Student: A tryptophan sits on a strand in this site, with leucines and an arginine nearby. What suits such a surface? The target is an AtuA-like ferredoxin-fold domain-containing protein: MGPTRRAPLGLIAGARSGDKGGSANVGLWVHTDEQWRWLANTLTVEFLKELLPETAELDVTRHVLPNLRALNFVIEGILGQGVAYQARFDPQAKGLGEWLRSRHVDIPETLL

The starting design is a 68-residue minibinder: QPPPTKEEKEFAKELLEYLYEEGQEKKKEYGEKLAKASPEEREKLLKEFLKFLKWAKSQMKIVKKVLQ

Predicted structure:
């Protein structure tokens, strides 16, 4: 892997999130095949939990959507009793995607 | 590439809605910023907005292909 820069994931990725019955869907997409290869190989469920510690004890499922260069994470329980801050201040999970985009990750400089 | 899955088509509909909403928000945001901008700020703002439009256009092509 070449040189990386610590930067917000949102420099290369769009995101959108919302609720589905007490769970949240967090979609994340990139714009080039090179970015997609990196994203799909780097943003595992385990890595997501590092970026969003509020999800650490929740069941998270990753859906891979290659025709859209996108990942969709389903995070169970985040809107119910699982995360009090999330349920109180973002009950439809509308800010969660922007929160994920704000997390700093080591991004290969060639993708920037 | 394999044909789009049902899940991909469903996600693409959500992404289409997002791109429309974000496009409207960015037009409003940059319109307001440009109305207040000094000449020096105007060039930077136009470059930022153009970069967003290029980004959105590219993503819209992919979304429309999946949904057709």
């Amino acid at each position: 892997m070449g040189p990386t820069r610590r930067a917000p994931l949102g420099l290369i990725a769009g995101a959108r999130s919302g609720d589905k019955g007490g769970s949240a869907n967090v979609g994340l997409w990139v714009h080039t095949d090179e970015q997609w290869r990196w994203l799909a190989n780097t943003l595992t469920v385990e890595f997501l939990k590092e970026l969003l510690p509020e999800t650490a004890e929740l069941d998270v499922t990753r859906h891979v959507l290659p025709n859209l260069r996108a990942l969709n994470f389903v995070i169970e329980g985040i809107l119910g009793q699982g995360v009090a801050y999330q349920a109180r201040f973002d009950p439809q999970a509308k800010g969660l995607g922007e929160w994920l985009r704000s997390r700093h990750v080591d991004i290969p400089e060639t993708l920037l | 590439q394999p044909p789009p899955t049902k899940e991909e088509k469903e996600f693409a509909k959500e992404l289409l809605e997002y791109l429309y909403e974000e496009g409207q928000e960015k037009k409003k945001e940059y319109g307001e910023k440009l109305a207040k901008a000094s000449p020096e700020e105007r060039e930077k703002l136009l470059k930022e907005f153009l970069k967003f439009l290029k980004w959105a256009k590219s993503q819209m092509k992919i979304v429309k292909k999946v949904l057709q």

Tutor: That tryptophan is the target's W29. All the structures and binding effects we discuss are computed, not measured.

Student: The binder's loop residue P3 only grazes target N67. Is P3S at least as good as the start?

Tutor: Yes, it is predicted to match it. Serine also just brushes N67, so this side chain probably contributes little. The start remains the working design, which changes only when a mutation improves on it.

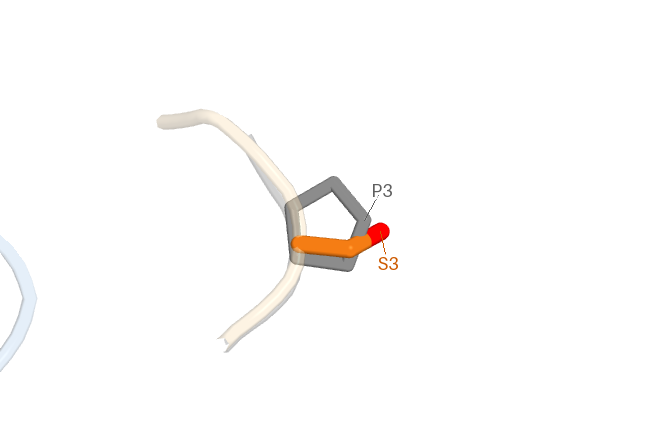
P3S, with no target residue near enough to draw; close-ups show old side chains in gray, new ones in orange and target residues in blue. Here and below, any dashes link polar atoms that lie close in one sampled model; the text counts only contacts that most of the models share.

Student: In the binder's first helix, A12 rests against target L68. Does A12F preserve binding?

Tutor: No, predicted binding is greatly reduced. No reliable bound arrangement emerges, perhaps because a ring cannot fit where alanine's methyl group sits.

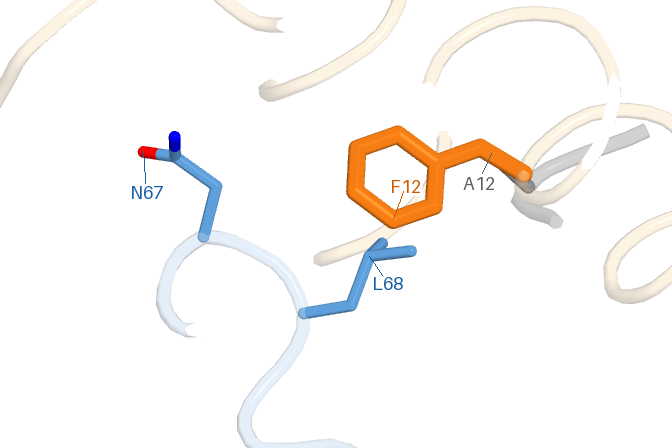
A12F laid onto the earlier design's pose, beside target N67 and L68.

Student: On the same helix, E8 touches target L65 and hydrogen-bonds to N67's side chain and backbone. Does E8Q hold on more tightly?

Tutor: Seemingly not; its modelled grip loosens sharply, leaving its placement uncertain. Glutamine loses the charge and swaps an acceptor oxygen for a donor group, which may spoil the bonds to N67.

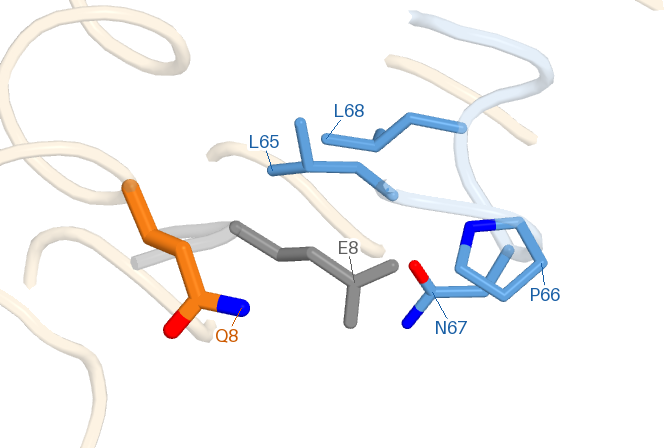
E8Q with target L65, P66, N67 and L68.

Student: F11, also in the first helix, lies against target G27, W29, L65, L68 and A70. Is F11L stronger, weaker or unchanged?

Tutor: Much weaker in the prediction, with no trustworthy pose. Leucine is hydrophobic too, but probably cannot cover this broad patch as the ring does.

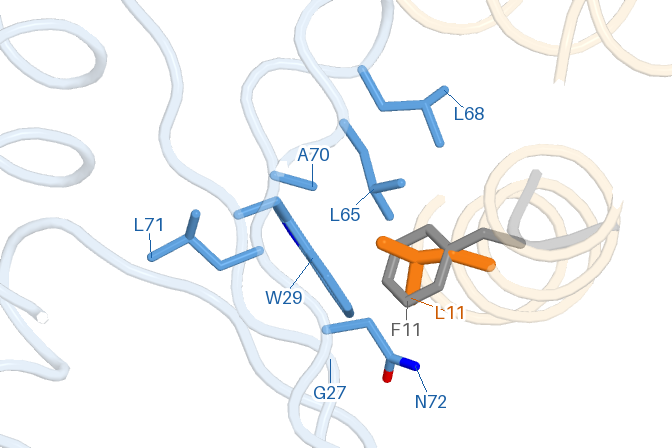
F11L with target residues including G27, W29, L65 and L68.

Student: A turn earlier, binder E7 hydrogen-bonds to target H63 and leans on H63 and L65. Up, down or flat after E7W?

Tutor: Predicted binding goes down. Tryptophan still touches H63 but loses the hydrogen bond and the L65 contact. Those losses seem to outweigh a new salt bridge from binder E14 to target R16.

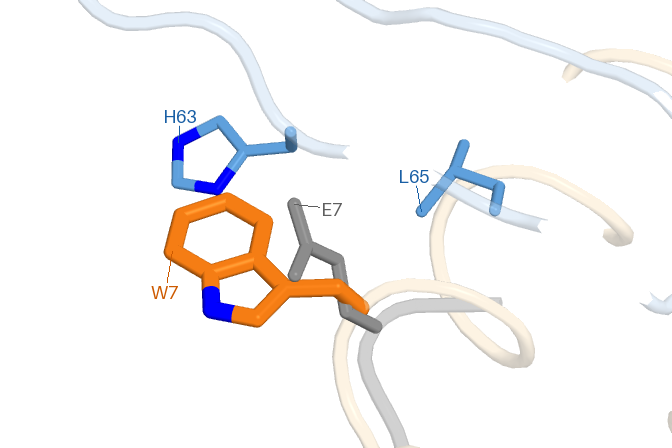
E7W with target H63 and L65.

Student: L15, in the binder's first helix, meets target W29. Does L15G at least equal the working design?

Tutor: No, it is predicted to fall far short. Glycine makes no lasting target contact, although binder W55 now reaches W29. Removing the side chain likely costs hydrophobic packing, and glycine may also destabilize the helix.

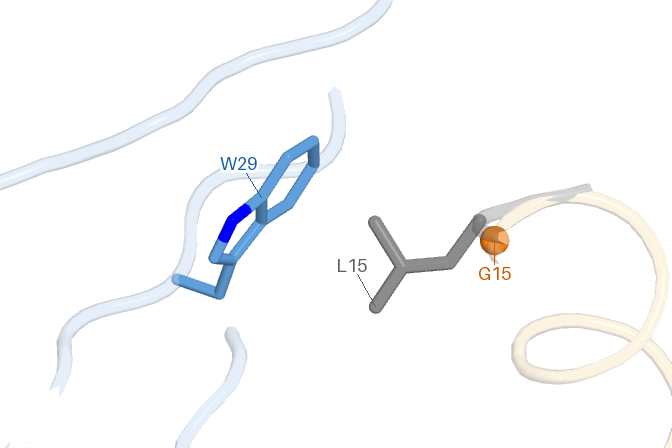
L15G with target W29.

Student: Back at binder A12, against target L68, does binding survive A12L?

Tutor: No, computed binding drops steeply, and the binder finds no dependable position. Leucine, like phenylalanine, is probably too bulky here.

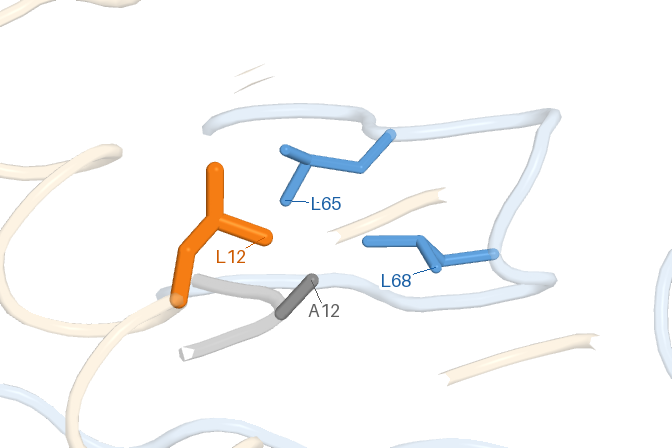
A12L with target L65 and L68.

Student: K51, in the binder's second helix, has no consistent contact with the target. Does K51R tighten the hold?

Tutor: Seemingly yes; predicted binding improves, and K51R joins the working design. Arginine makes no regular contact either, and binder E17 loses its salt bridge to target R16, so the contacts don't explain the gain.

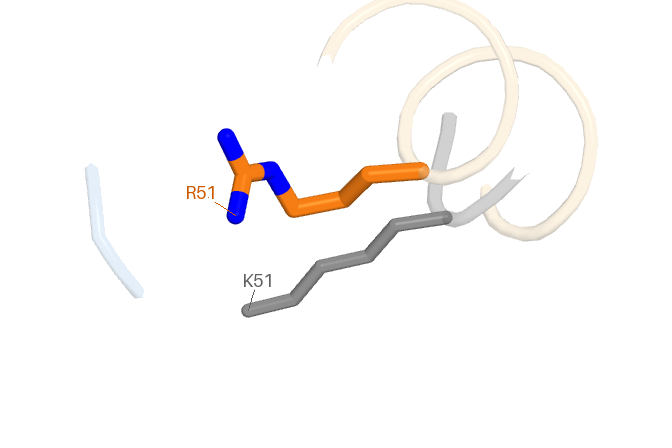
K51R, with no target residue near enough to draw.

Student: Y18, in the binder's first helix, now lies against target R16 and W29. Where does Y18F belong: stronger, weaker or no change?

Tutor: No real change is predicted. Phenylalanine touches the same pair, suggesting that the ring matters more than the hydroxyl. The working design keeps tyrosine.

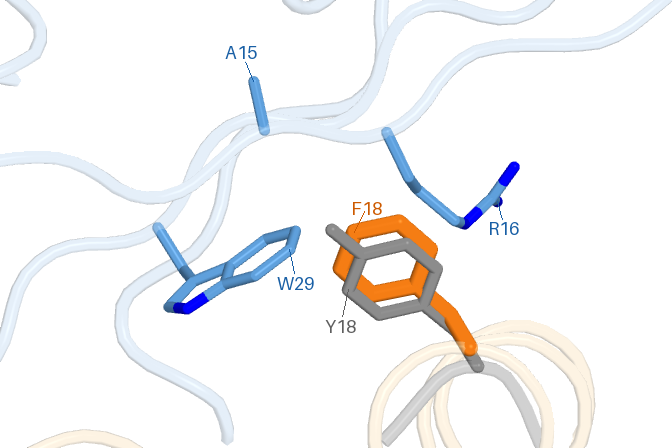
Y18F with target A15, R16 and W29.

Student: With K51R in place, binder E8 still touches target L65 and bonds to N67. Does E8Q now send binding up, down or nowhere?

Tutor: Far down, by prediction. Again there is no convincing pose, which fits the idea that N67 pairs better with a carboxylate.

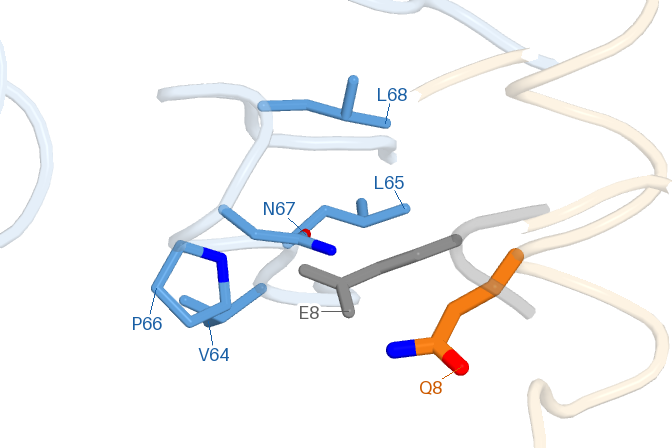
E8Q with target V64 through L68.

Student: This step puts A12F into the K51R design, where the alanine still meets target L68. Does it measure up?

Tutor: No, it is expected to bind far less well. Its position is unresolved, and crowding against L68 remains the likely cause.

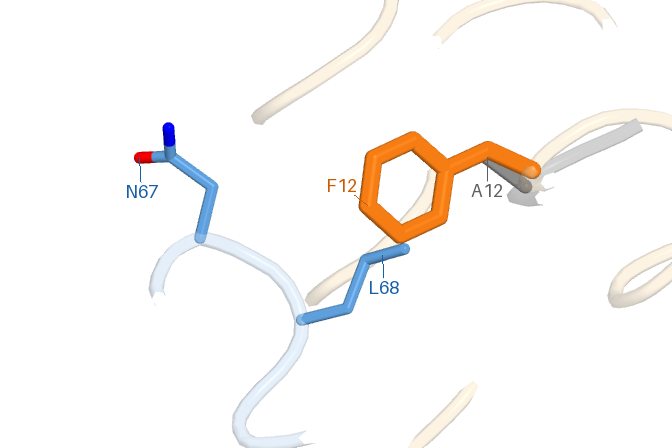
A12F overlaid on the earlier design's pose, with target N67 and L68.

Student: Binder F11 now contacts target G27, L65, L68, A70 and N72. Is binding preserved with F11Q?

Tutor: No, it is heavily reduced in the model. Glutamine keeps only L65, and binder Q59 loses target W29, though binder E17 regains its salt bridge to R16. A polar amide seems a poor match for this largely nonpolar patch.

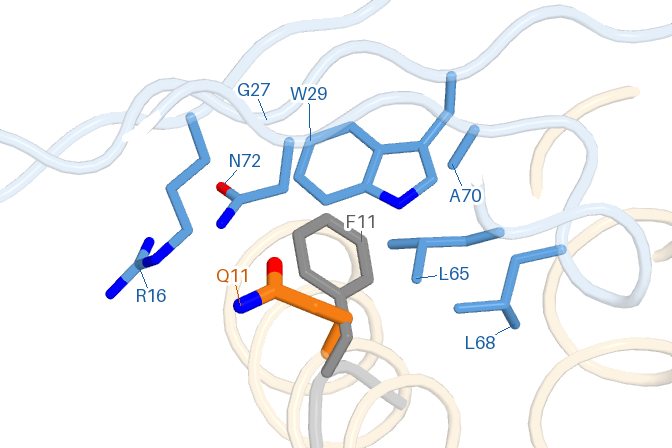
F11Q with target residues including G27, L65, L68, A70 and N72.

Student: From the binder's second helix, I62 presses on target L68. Does I62L grip more firmly?

Tutor: Seemingly yes; the modelled grip tightens, and the working design now carries I62L along with K51R. Leucine keeps L68 and also reaches target R69. Moving the branch farther from the backbone may improve the fit, and leucine generally suits helices better.

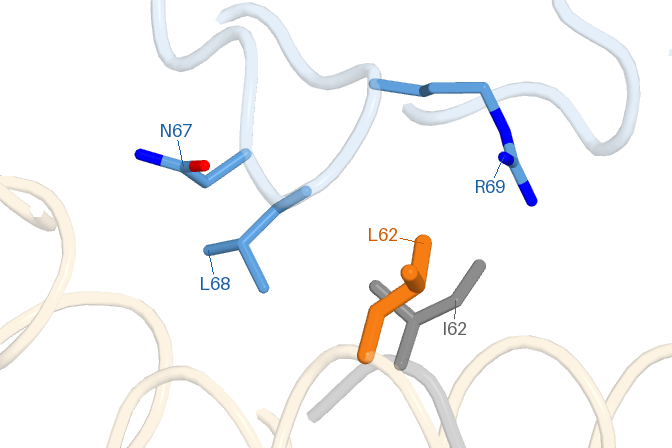
I62L with target N67, L68 and R69.

Student: In that design, A12 still sits against target L68. How do you sort A12L here: stronger, weaker or the same?

Tutor: As a far weaker binder, computationally, with no credible bound structure. The mutation at binder position 62 apparently makes no room for it.

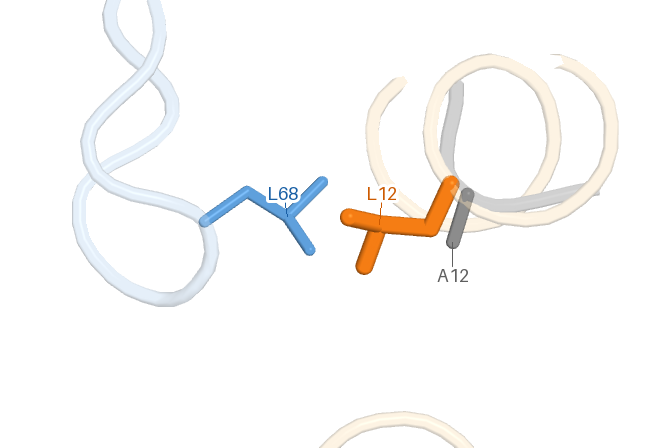
A12L laid onto the earlier design's pose, beside target L68.

Student: V66, late in the binder's second helix, also touches target L68. Up, down or flat for V66I?

Tutor: Predicted binding is sharply down. Isoleucine keeps L68 and adds N67, but binder Q1 loses target N67, binder W55 loses target I12, and binder E14 loses its salt bridge to target R16. The extra carbon may shift the whole binder.

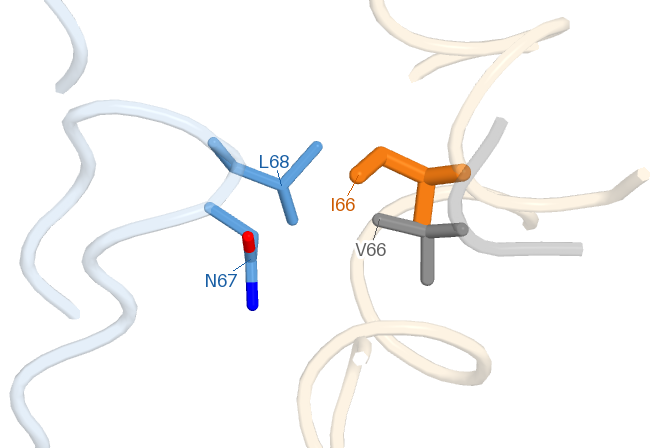
V66I with target N67 and L68.

Student: Binder E7 still bonds to target H63 and touches L65. Is E7H at least as good as the working design?

Tutor: Yes, the prediction puts them about level. Histidine keeps those contacts and adds a hydrogen bond to target N72, so hydrogen bonding may matter more here than negative charge. The working design retains glutamate.

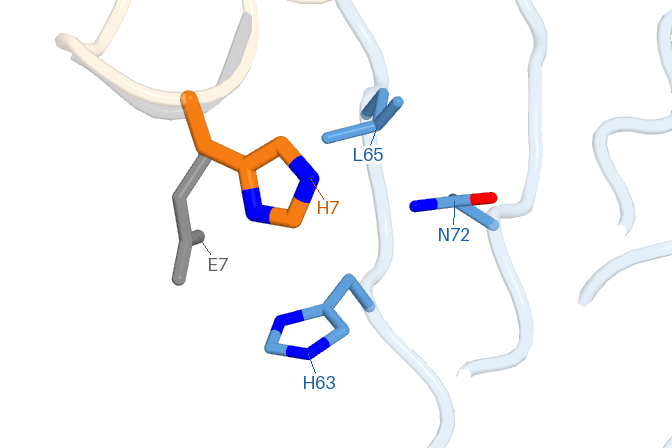
E7H with target H63, L65 and N72.

Student: V66Q puts a polar group where the binder's valine meets target L68. Is binding maintained?

Tutor: No, a large loss is predicted, and the binder cannot be placed with confidence. Glutamine and isoleucine are both bigger than valine, so size may be the shared problem, with polarity an added cost.

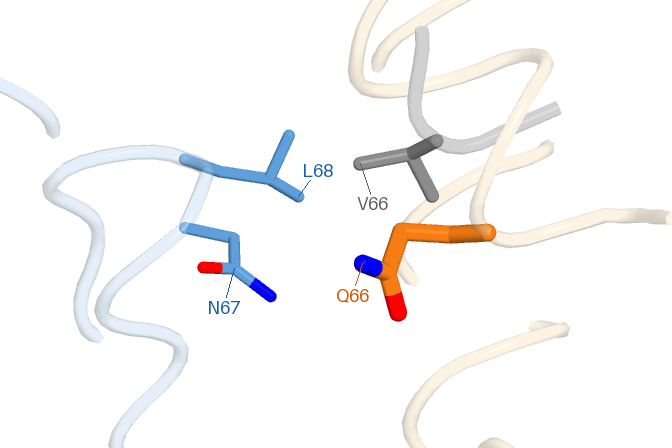
V66Q with target N67 and L68.

Student: In the working design, F11 covers target G27, L65, L68 and N72. Does F11L hold tighter in this setting?

Tutor: Seemingly not; its computed hold is much looser. Leucine keeps only L65 and L68, and binder Y18 loses a hydrogen bond to the backbone of target A15. Binder L15 gains target L68 and binder E21 forms a salt bridge with target R16, but these apparently cannot replace the ring.

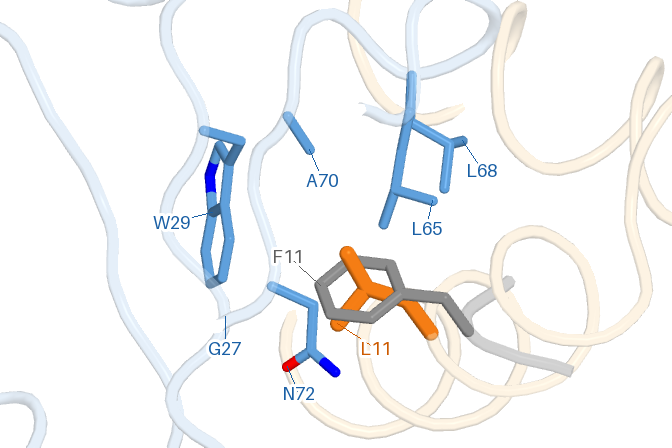
F11L with target G27, W29, L65, L68, A70 and N72.

Student: Which design comes out best overall?

Tutor: The one with K51R and I62L, predicted to bind far better than the start, with a confidently modelled interface: QPPPTKEEKEFAKELLEYLYEEGQEKKKEYGEKLAKASPEEREKLLKEFLRFLKWAKSQMKLVKKVLQ

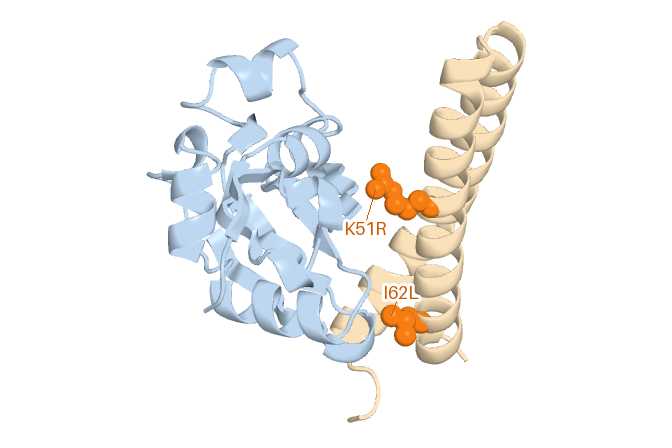
The final complex, with the target pale blue, the binder pale orange and the side chains changed by K51R and I62L as orange spheres.

Student: So what does this target want from a binder?

Tutor: The predictions favor a close hydrophobic fit around target L68: small alanine at binder position 12, valine at 66, and leucine over isoleucine at 62. They favor phenylalanine at binder position 11, spanning the patch around target G27 and L65, and leucine at 15 against target W29. Either tyrosine or phenylalanine serves at binder position 18, beside target R16 and W29.

Among the binder's polar positions, they favor glutamate at 8 for target N67, and a hydrogen-bonding glutamate or histidine at 7 for target H63. Arginine at 51 helps for no visible reason. Binder E14, W55 and Q59 also contact the target, though no step tests them.

They disfavor larger side chains at binder positions 12 and 66, glutamine at 8, tryptophan at 7, glycine at 15 and losing the ring at 11. Even conservative mutations such as E8Q and V66I carry a heavy predicted cost.